User: The target is a TonB family protein from Kordiimonadales, possibly just one domain of it: MSFFKVSGLKHLSALAVAGVLAATTVGVPGAMADVGAWRKAMVKHIIDKHIYPRSAIQQEVEGTAKVRLTIDRAGTIVTYEIVEPTGQAILDETIPQMLDRMNPVPPPPDDVPDSNLTFVLPLSWRLQ

The starting binder is this nanobody: EVQLVESGGGLVQAGGSLRLSCVASGIDISNGSTAWYRQPPGNERDWVATIWRESPEYADSVKGRFTVSRDNAKNTLYLQMNSLEPEDTATYYCWDFKNNIWGQGTLVTVSS

In silico complex, binder last:
């Protein structure tokens, strides 16, 4: 009777919206809480909608991509563009499908300025 | 019918050049991310270059030798390949990110 260990657990990197989010939050406790809570909801949403193809898991293919998203105040993804692919077609071709599943994202709170509704989203495919 | 059709592949000696074309029909590729990938014999399909709007990006292995461009009036993606090496031998595919469609591929063979 063979003993199986589960391999191929997926992990997502936290959103890396450098500078923009860091610049908005110091000194306003309610605004910090709202933005922080929203970022956490975004990470959970992305994890819940992530796709790691079985064939990529079997071939032990890993990678990170960067996607630029523009959302509206309702959280609808208005446009999306690949900025940096993983470099592996087997992962890269899942990204449009994954973005369709993610739409809509959690709506941003009012204190996220309009300039921050376009941001870079890192997506990661990592095996444990 | 929505499709991408690659052309321009062929046999070329090392050090030579080729220009690949990818003509899009039924979709407009002028504002989105479109890309070139390649599949060497017996290997996986790997990224070569992407262009979104006016911004190209390249895999390290082709930087300085390959140039991706797009002619919006012709709805066509190009790949200019210079200083070709035997390791560039592959079937080259175009991919439109937004519509998630691939072309049929065009074979490039670089002889030593």
């Amino acid at each position: 009777m063979s003993f199986f260990k589960v391999s191929g657990l997926k992990h997502l990197s936290a959103l890396a919206v450098a500078g923009v989010l860091a610049a908005t939050t110091v000194g306003v406790p309610g605004a910090m809480a709202d933005v922080g809570a929203w970022r956490k909801a975004m990470v959970k949403h992305i994890i819940d909608k992530h796709i790691y193809p079985r064939s990529a898991i079997q071939q032990e293919v890993e990678g990170t991509a960067k996607v630029r998203l523009t959302i509206d105040r309702a959280g609808t993804i208005v446009t999306y563009e690949i900025v940096e692919p993983t470099g592996q077609a087997i992962l890269d071709e899942t990204i449009p499908q994954m973005l369709d599943r993610m739409n809509p994202v959690p709506p941003p709170p009012d204190d996220v300025p309009d300039s921050n509704l376009t941001f870079v989203l890192p997506l990661s495919w990592r095996l444990q | 019918e929505v499709q991408l059709v690659e052309s321009g592949g062929g046999l070329v000696q090392a050090g030579g050049s080729l220009r690949l074309s990818c003509v899009a029909s039924g979709i407009d590729i002028s504002n989105g991310s479109t890309a070139w990938y390649r599949q060497p014999p017996g290997n996986e399909r790997d990224w070569v270059a992407t262009i979104w709007r006016e911004s190209p990006e390249y895999a390290d292995s082709v930087k300085g030798r390959f140039t991706v461009s797009r002619d919006n009036a012709k709805n066509t993606l190009y790949l200019q390949m210079n200083s070709l090496e035997p390791e560039d031998t592959a079937t080259y595919y175009c991919w439109d990110f937004k519509n998630n469609i691939w072309g049929q591929g065009t074979l490039v063979t670089v002889s030593s």

How does it sit?

Expert: Every pose and binding outcome here is computed, and none is measured. Numbering runs sequentially along each chain, without an antibody scheme.

The nanobody covers a target strand, loop and helix. In its framework, W47 lies against target P85 and G87, while Y37, R45 and W102 gather around A89, with hydrogen bonds from Y37 to D92 and W102 to E93. In CDR1, S33 bonds to the backbone of target I82, and in CDR2, W52 rests on R68 and E81. CDR3 places W95 and F97 between strand and helix, with N100 beside the helix.

User: What does W95S do in CDR3?

Expert: It is predicted to weaken binding greatly. W95 packs against target I82, D92, E93 and P96, and with serine no reliable pose emerges. So small a side chain probably cannot bridge strand and helix.

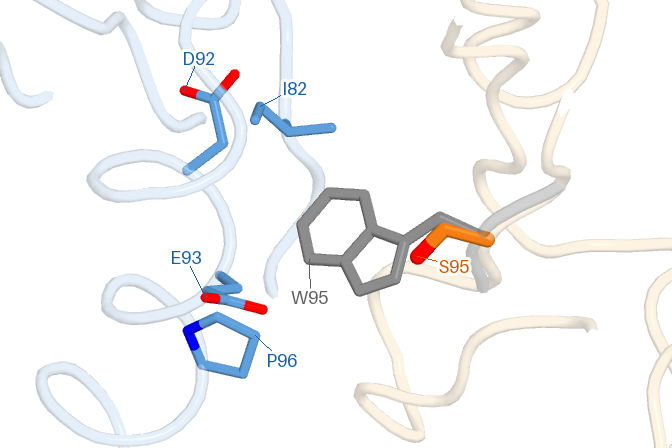
W95S overlaid on the earlier pose near target I82, D92, E93 and P96, with the old side chain gray, the new one orange and target residues blue. These views use one predicted model apiece and draw its polar contacts as dashes; a bond that most other predictions lack is treated as absent in the text.

User: And K98V, in the same loop?

Expert: The modelled interaction gets much weaker. Lysine and valine both only graze target Y80, so the contacts do not explain the loss.

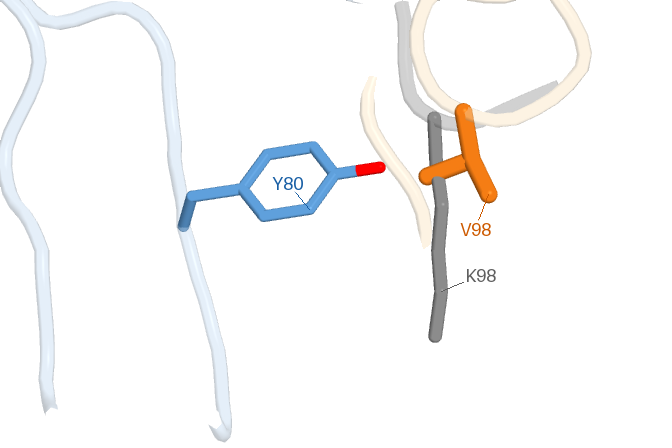
K98V beside target Y80.

User: What about F97E, next door?

Expert: This swap is predicted to destabilize the complex severely. F97 lies against target Y80, E81, I82, I95 and P96, whereas the glutamate variant has no dependable pose. Burying a charge on this largely nonpolar patch is likely costly.

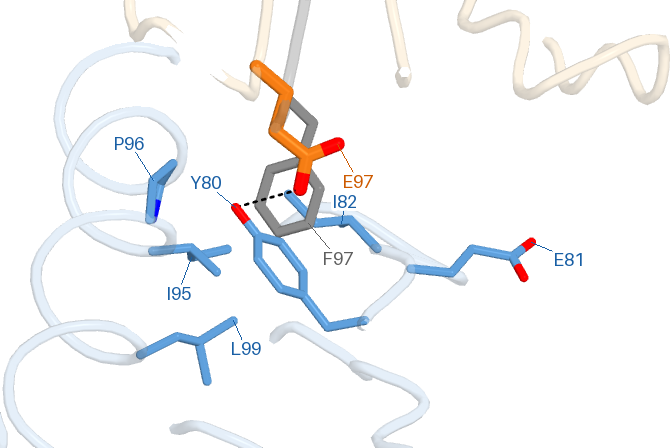
F97E among target Y80, E81, I82, I95, P96 and L99.

User: How does R53T in CDR2 fare together with F97Y?

Expert: The pair is predicted to strengthen binding and becomes the working design. Y97 keeps the packing on target Y80, E81 and I82 and adds a hydrogen bond to the I82 backbone, though it no longer packs on I95 or P96. Binder position 53 skims E81 either way. W52 trades E81 for I82 and P85, and N100 loses its bond to the E93 backbone. Tyrosine offers a ring plus a polar group, but this step cannot separate the two swaps.

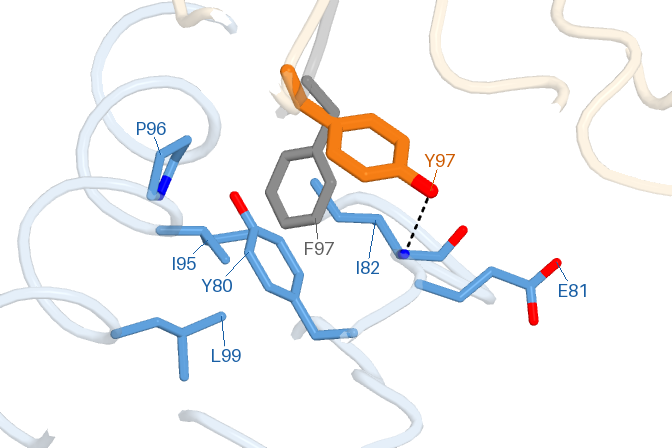
F97Y among target Y80, E81, I82, I95, P96 and L99.

User: What happens with E57Y in CDR2?

Expert: It is predicted to be very harmful. E57 brushes target V83, while tyrosine finds no lasting contact. Binder W52 also moves from I82 and P85 to R68, E81 and V83, so the effect may be indirect.

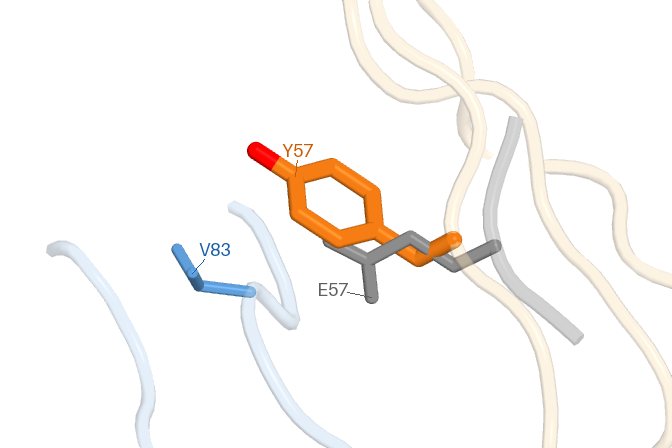
E57Y near target V83.

User: And N100Y in CDR3?

Expert: Predicted binding falls sharply. N100 only skirts target E93, P96 and Q97. Tyrosine packs on P96 and Q97 and hydrogen-bonds to their backbones and to target D100. Binder S33 and Y37 gain contacts too, but W95 loses I82 and D92, and W52 loses P85. The bulky ring may engage the helix at the expense of the overall fit.

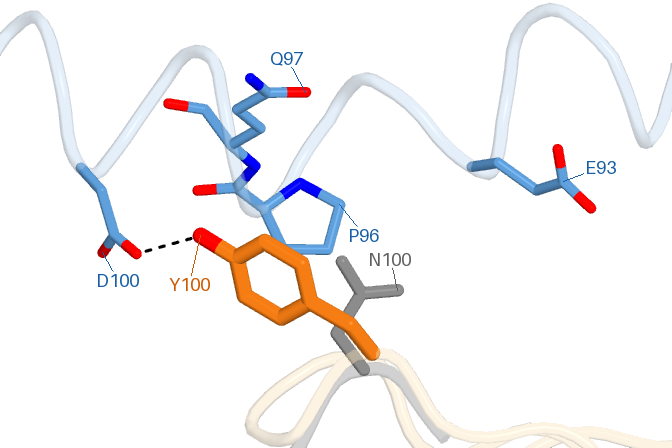
N100Y beside target E93, P96, Q97 and D100.

User: What does Y97G do?

Expert: The modelled complex becomes far less stable. Y97's packing along the strand and its bond to target I82 give way to faint contact with Y80 and P96. Gains at binder S33 and Y37 apparently cannot make up for the missing ring.

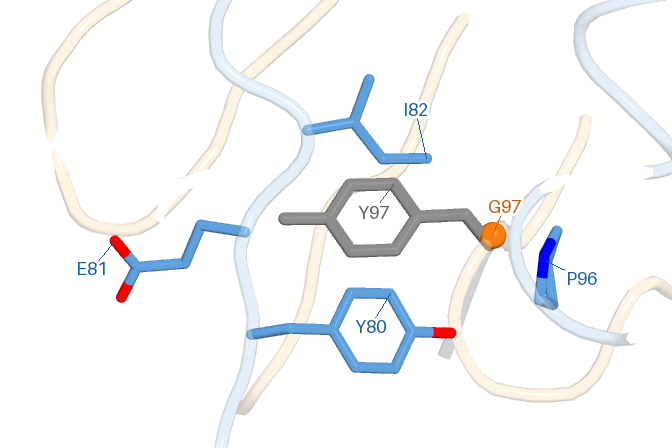
Y97G near target Y80, E81, I82 and P96.

User: And glycine at another CDR3 position, N100G?

Expert: The modelled interaction gets stronger, so G100 joins the working design. Asparagine's light contact with the helix disappears. Meanwhile binder S33 packs on target I82 and bonds to its backbone, and Y37 packs on D92, although W52 loses I82 and P85, and W95 loses I82. The same gains accompany N100Y and Y97G, so they cannot be the whole explanation. Glycine may let the loop settle more comfortably.

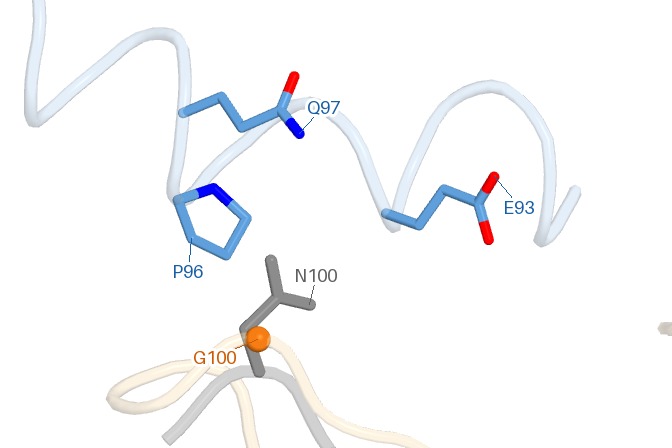
N100G near target E93, P96 and Q97.

User: How does Y97L fare?

Expert: A large loss of binding is predicted. In the working design, Y97 now makes a backbone hydrogen bond to target Y80 and packs on I82, D92, I95 and P96. Leucine yields no trustworthy pose, suggesting that hydrophobicity is insufficient without a ring's reach and flat face.

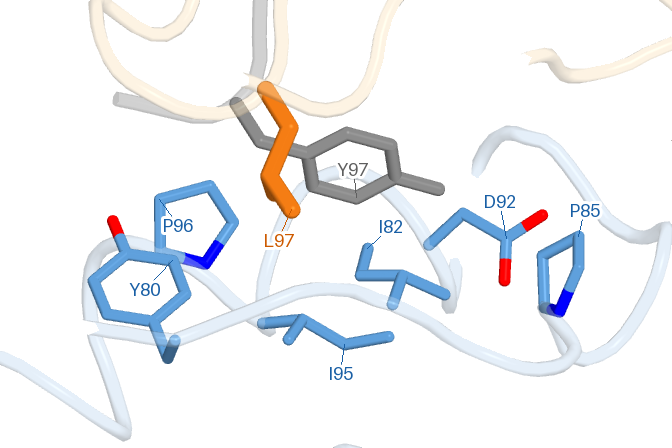
Y97L among target Y80, I82, P85, D92, I95 and P96.

User: What about S33V in CDR1 combined with Y97F?

Expert: Together they are predicted to be very harmful. S33 and Y97 both hold target I82, and the variant cannot be placed with confidence. Valine lacks serine's hydroxyl and adds a branch. Since the starting design docks with F97, S33V is a reasonable suspect, but neither swap is isolated here.

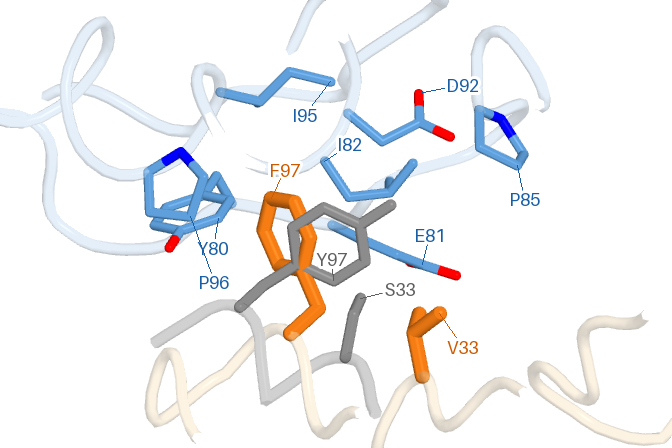
S33V and Y97F near target Y80, E81, I82, P85, D92, I95 and P96.

User: What does W52Y do in CDR2?

Expert: It is predicted to stabilize the complex and enters the working design. Both rings pack on target E81. The smaller, more polar tyrosine may suit that charged neighbor, though the contacts themselves show no reason for the gain.

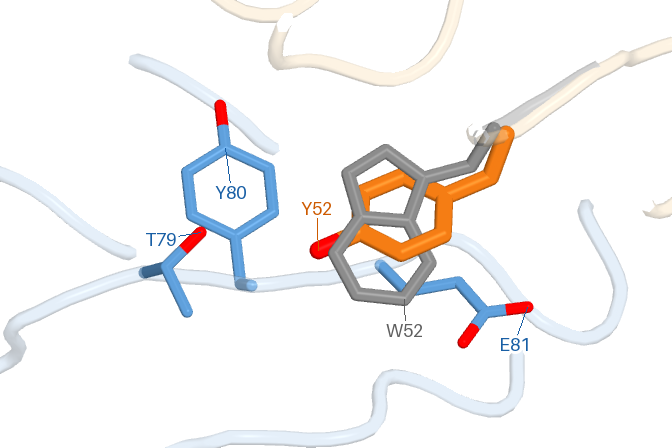
W52Y beside target T79, Y80 and E81.

User: And nearby T50D?

Expert: Predicted binding is much weaker. T50 sits lightly against target I82 and P85, and aspartate leaves the pose uncertain. A charge is probably unwelcome beside those nonpolar residues.

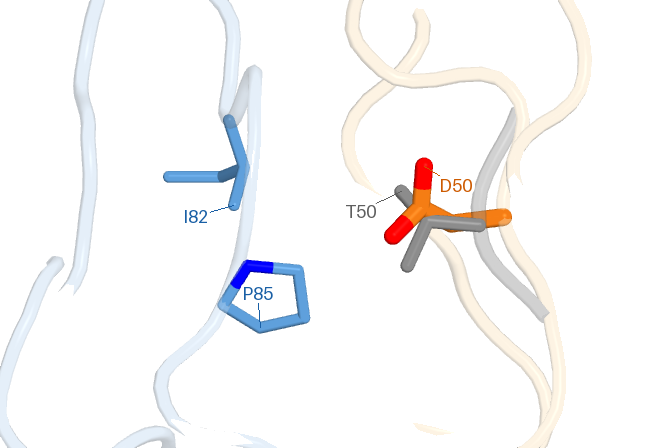
T50D overlaid on the earlier pose near target I82 and P85.

User: What about T50P at the same position?

Expert: The modelled interaction weakens greatly. Proline keeps no stable target contact, and the pose moves. Binder I51, W95 and Y97 pick up packing, but S33 loses target I82 and Y37 loses its packing on D92. Proline may distort the binder's backbone, so T50 could matter for shape despite touching so little.

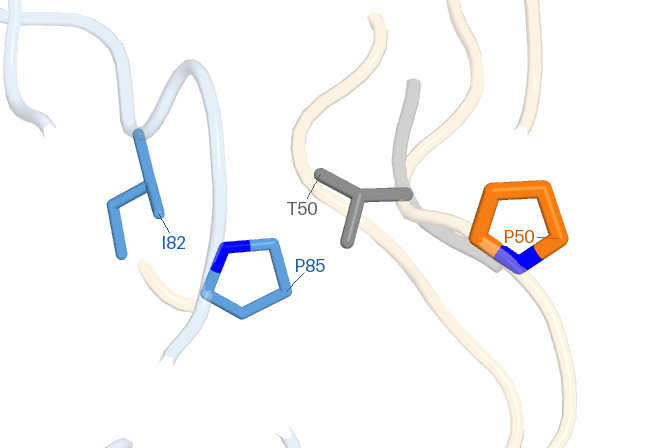
T50P near target I82 and P85.

User: How does Y97K fare?

Expert: It is predicted to destabilize the complex badly. Y97 packs on target I82, I95 and P96, whereas lysine gives no credible pose. A flexible, positively charged chain seems a poor replacement for the ring.

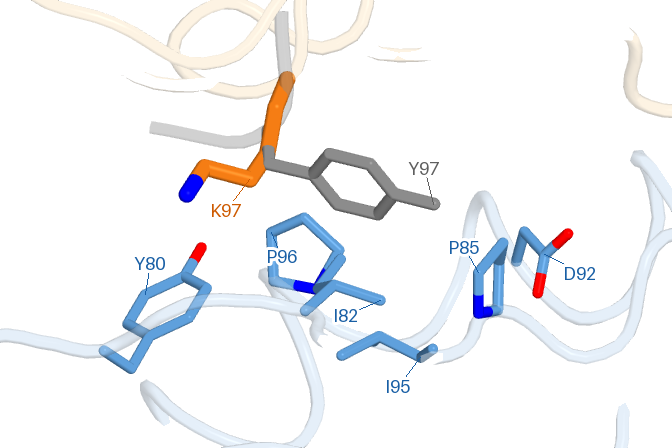
Y97K among target Y80, I82, P85, D92, I95 and P96.

User: And S33N together with Y97L?

Expert: The combination is predicted to weaken binding greatly. With no reliable pose, neither S33's bond to target I82 nor Y97's packing has a clear counterpart. Y97L alone does similar damage in an earlier step, so this says little about asparagine.

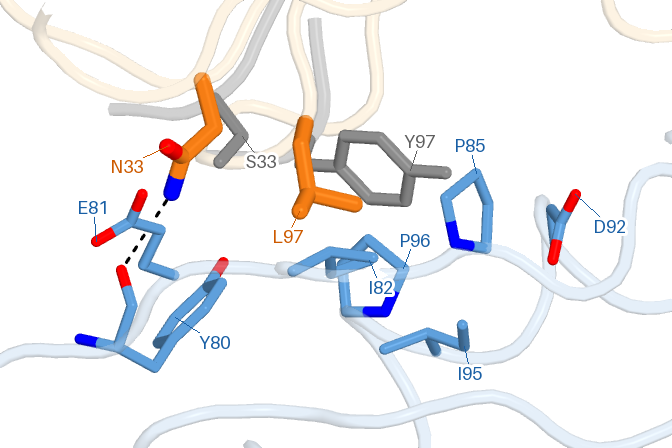
S33N and Y97L near target Y80, E81, I82, P85, D92, I95 and P96.

User: What happens with Y97D?

Expert: The prediction is again very harmful, and the pose is unresolved. Aspartate is short and charged, so it probably cannot cover target I82, I95 and P96 as tyrosine does.

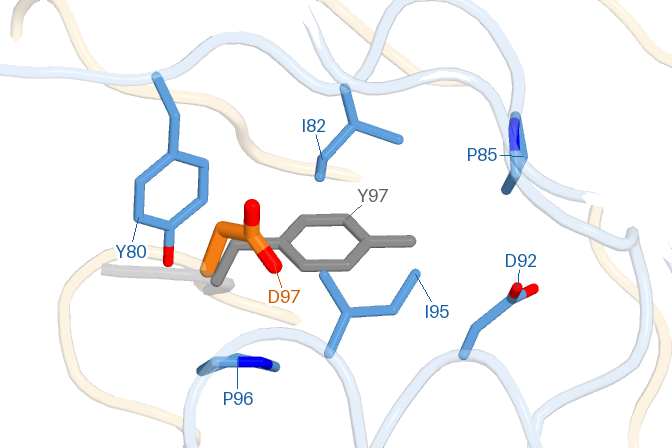
Y97D overlaid on the earlier pose among target Y80, I82, P85, D92, I95 and P96.

User: What does W95M do?

Expert: The modelled interaction gets far weaker. W95 packs on target E93 and P96, while methionine keeps only E93. Binder R45 also loses its backbone bond with A89, and Y97 loses I95. As with serine here, the broad, rigid indole seems hard to replace.

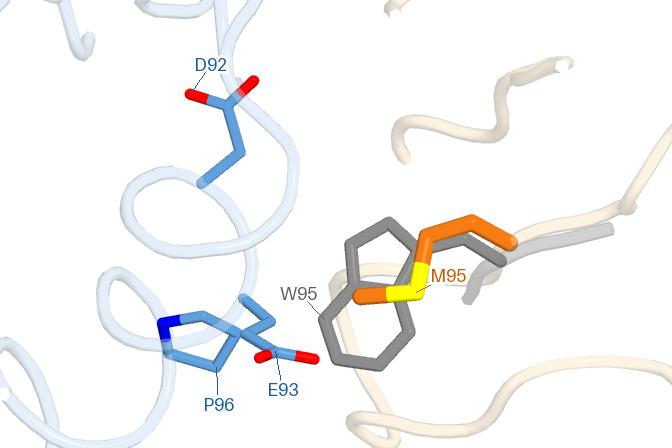
W95M beside target D92, E93 and P96.

User: Which design comes out best overall?

Expert: The working design carrying W52Y, R53T, F97Y and N100G, which has a confident modelled interface and is predicted to bind far better than the start.

Its sequence is: EVQLVESGGGLVQAGGSLRLSCVASGIDISNGSTAWYRQPPGNERDWVATIYTESPEYADSVKGRFTVSRDNAKNTLYLQMNSLEPEDTATYYCWDYKNGIWGQGTLVTVSS

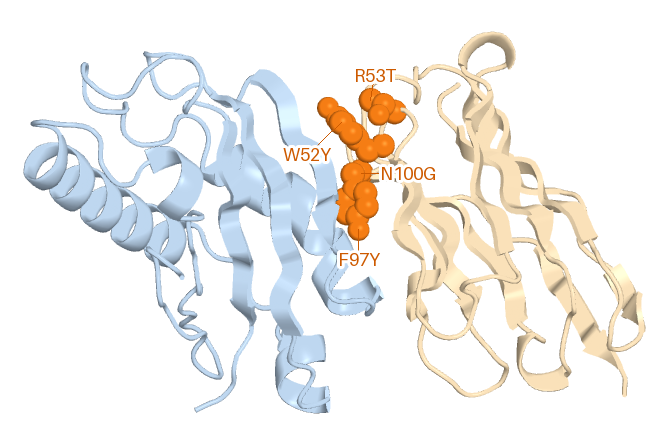
The final complex, with the target pale blue, the binder pale orange and side chains that differ from the start as orange spheres.

User: So what does this target want from a binder?

Expert: The predictions favor aromatic rings on the patch formed by target I82, I95 and P96: tyrosine at binder position 97, supported by tryptophan at 95 against E93 and P96. Along the strand, they favor tyrosine at 52 against E81 and retaining the small, polar S33 at the I82 backbone. Glycine does best of the residues tried at 100.

The framework carries the rest, although no step tests it. Binder R45 and W47 make backbone bonds with target A89 and G87, while Y37 and W102 hydrogen-bond to D92 and E93.

The predictions disfavor charged or other nonaromatic residues at binder 97, serine or methionine at 95, aspartate or proline at 50, and tyrosine at 100. They also favor keeping E57 and K98, even though both make little contact with the target.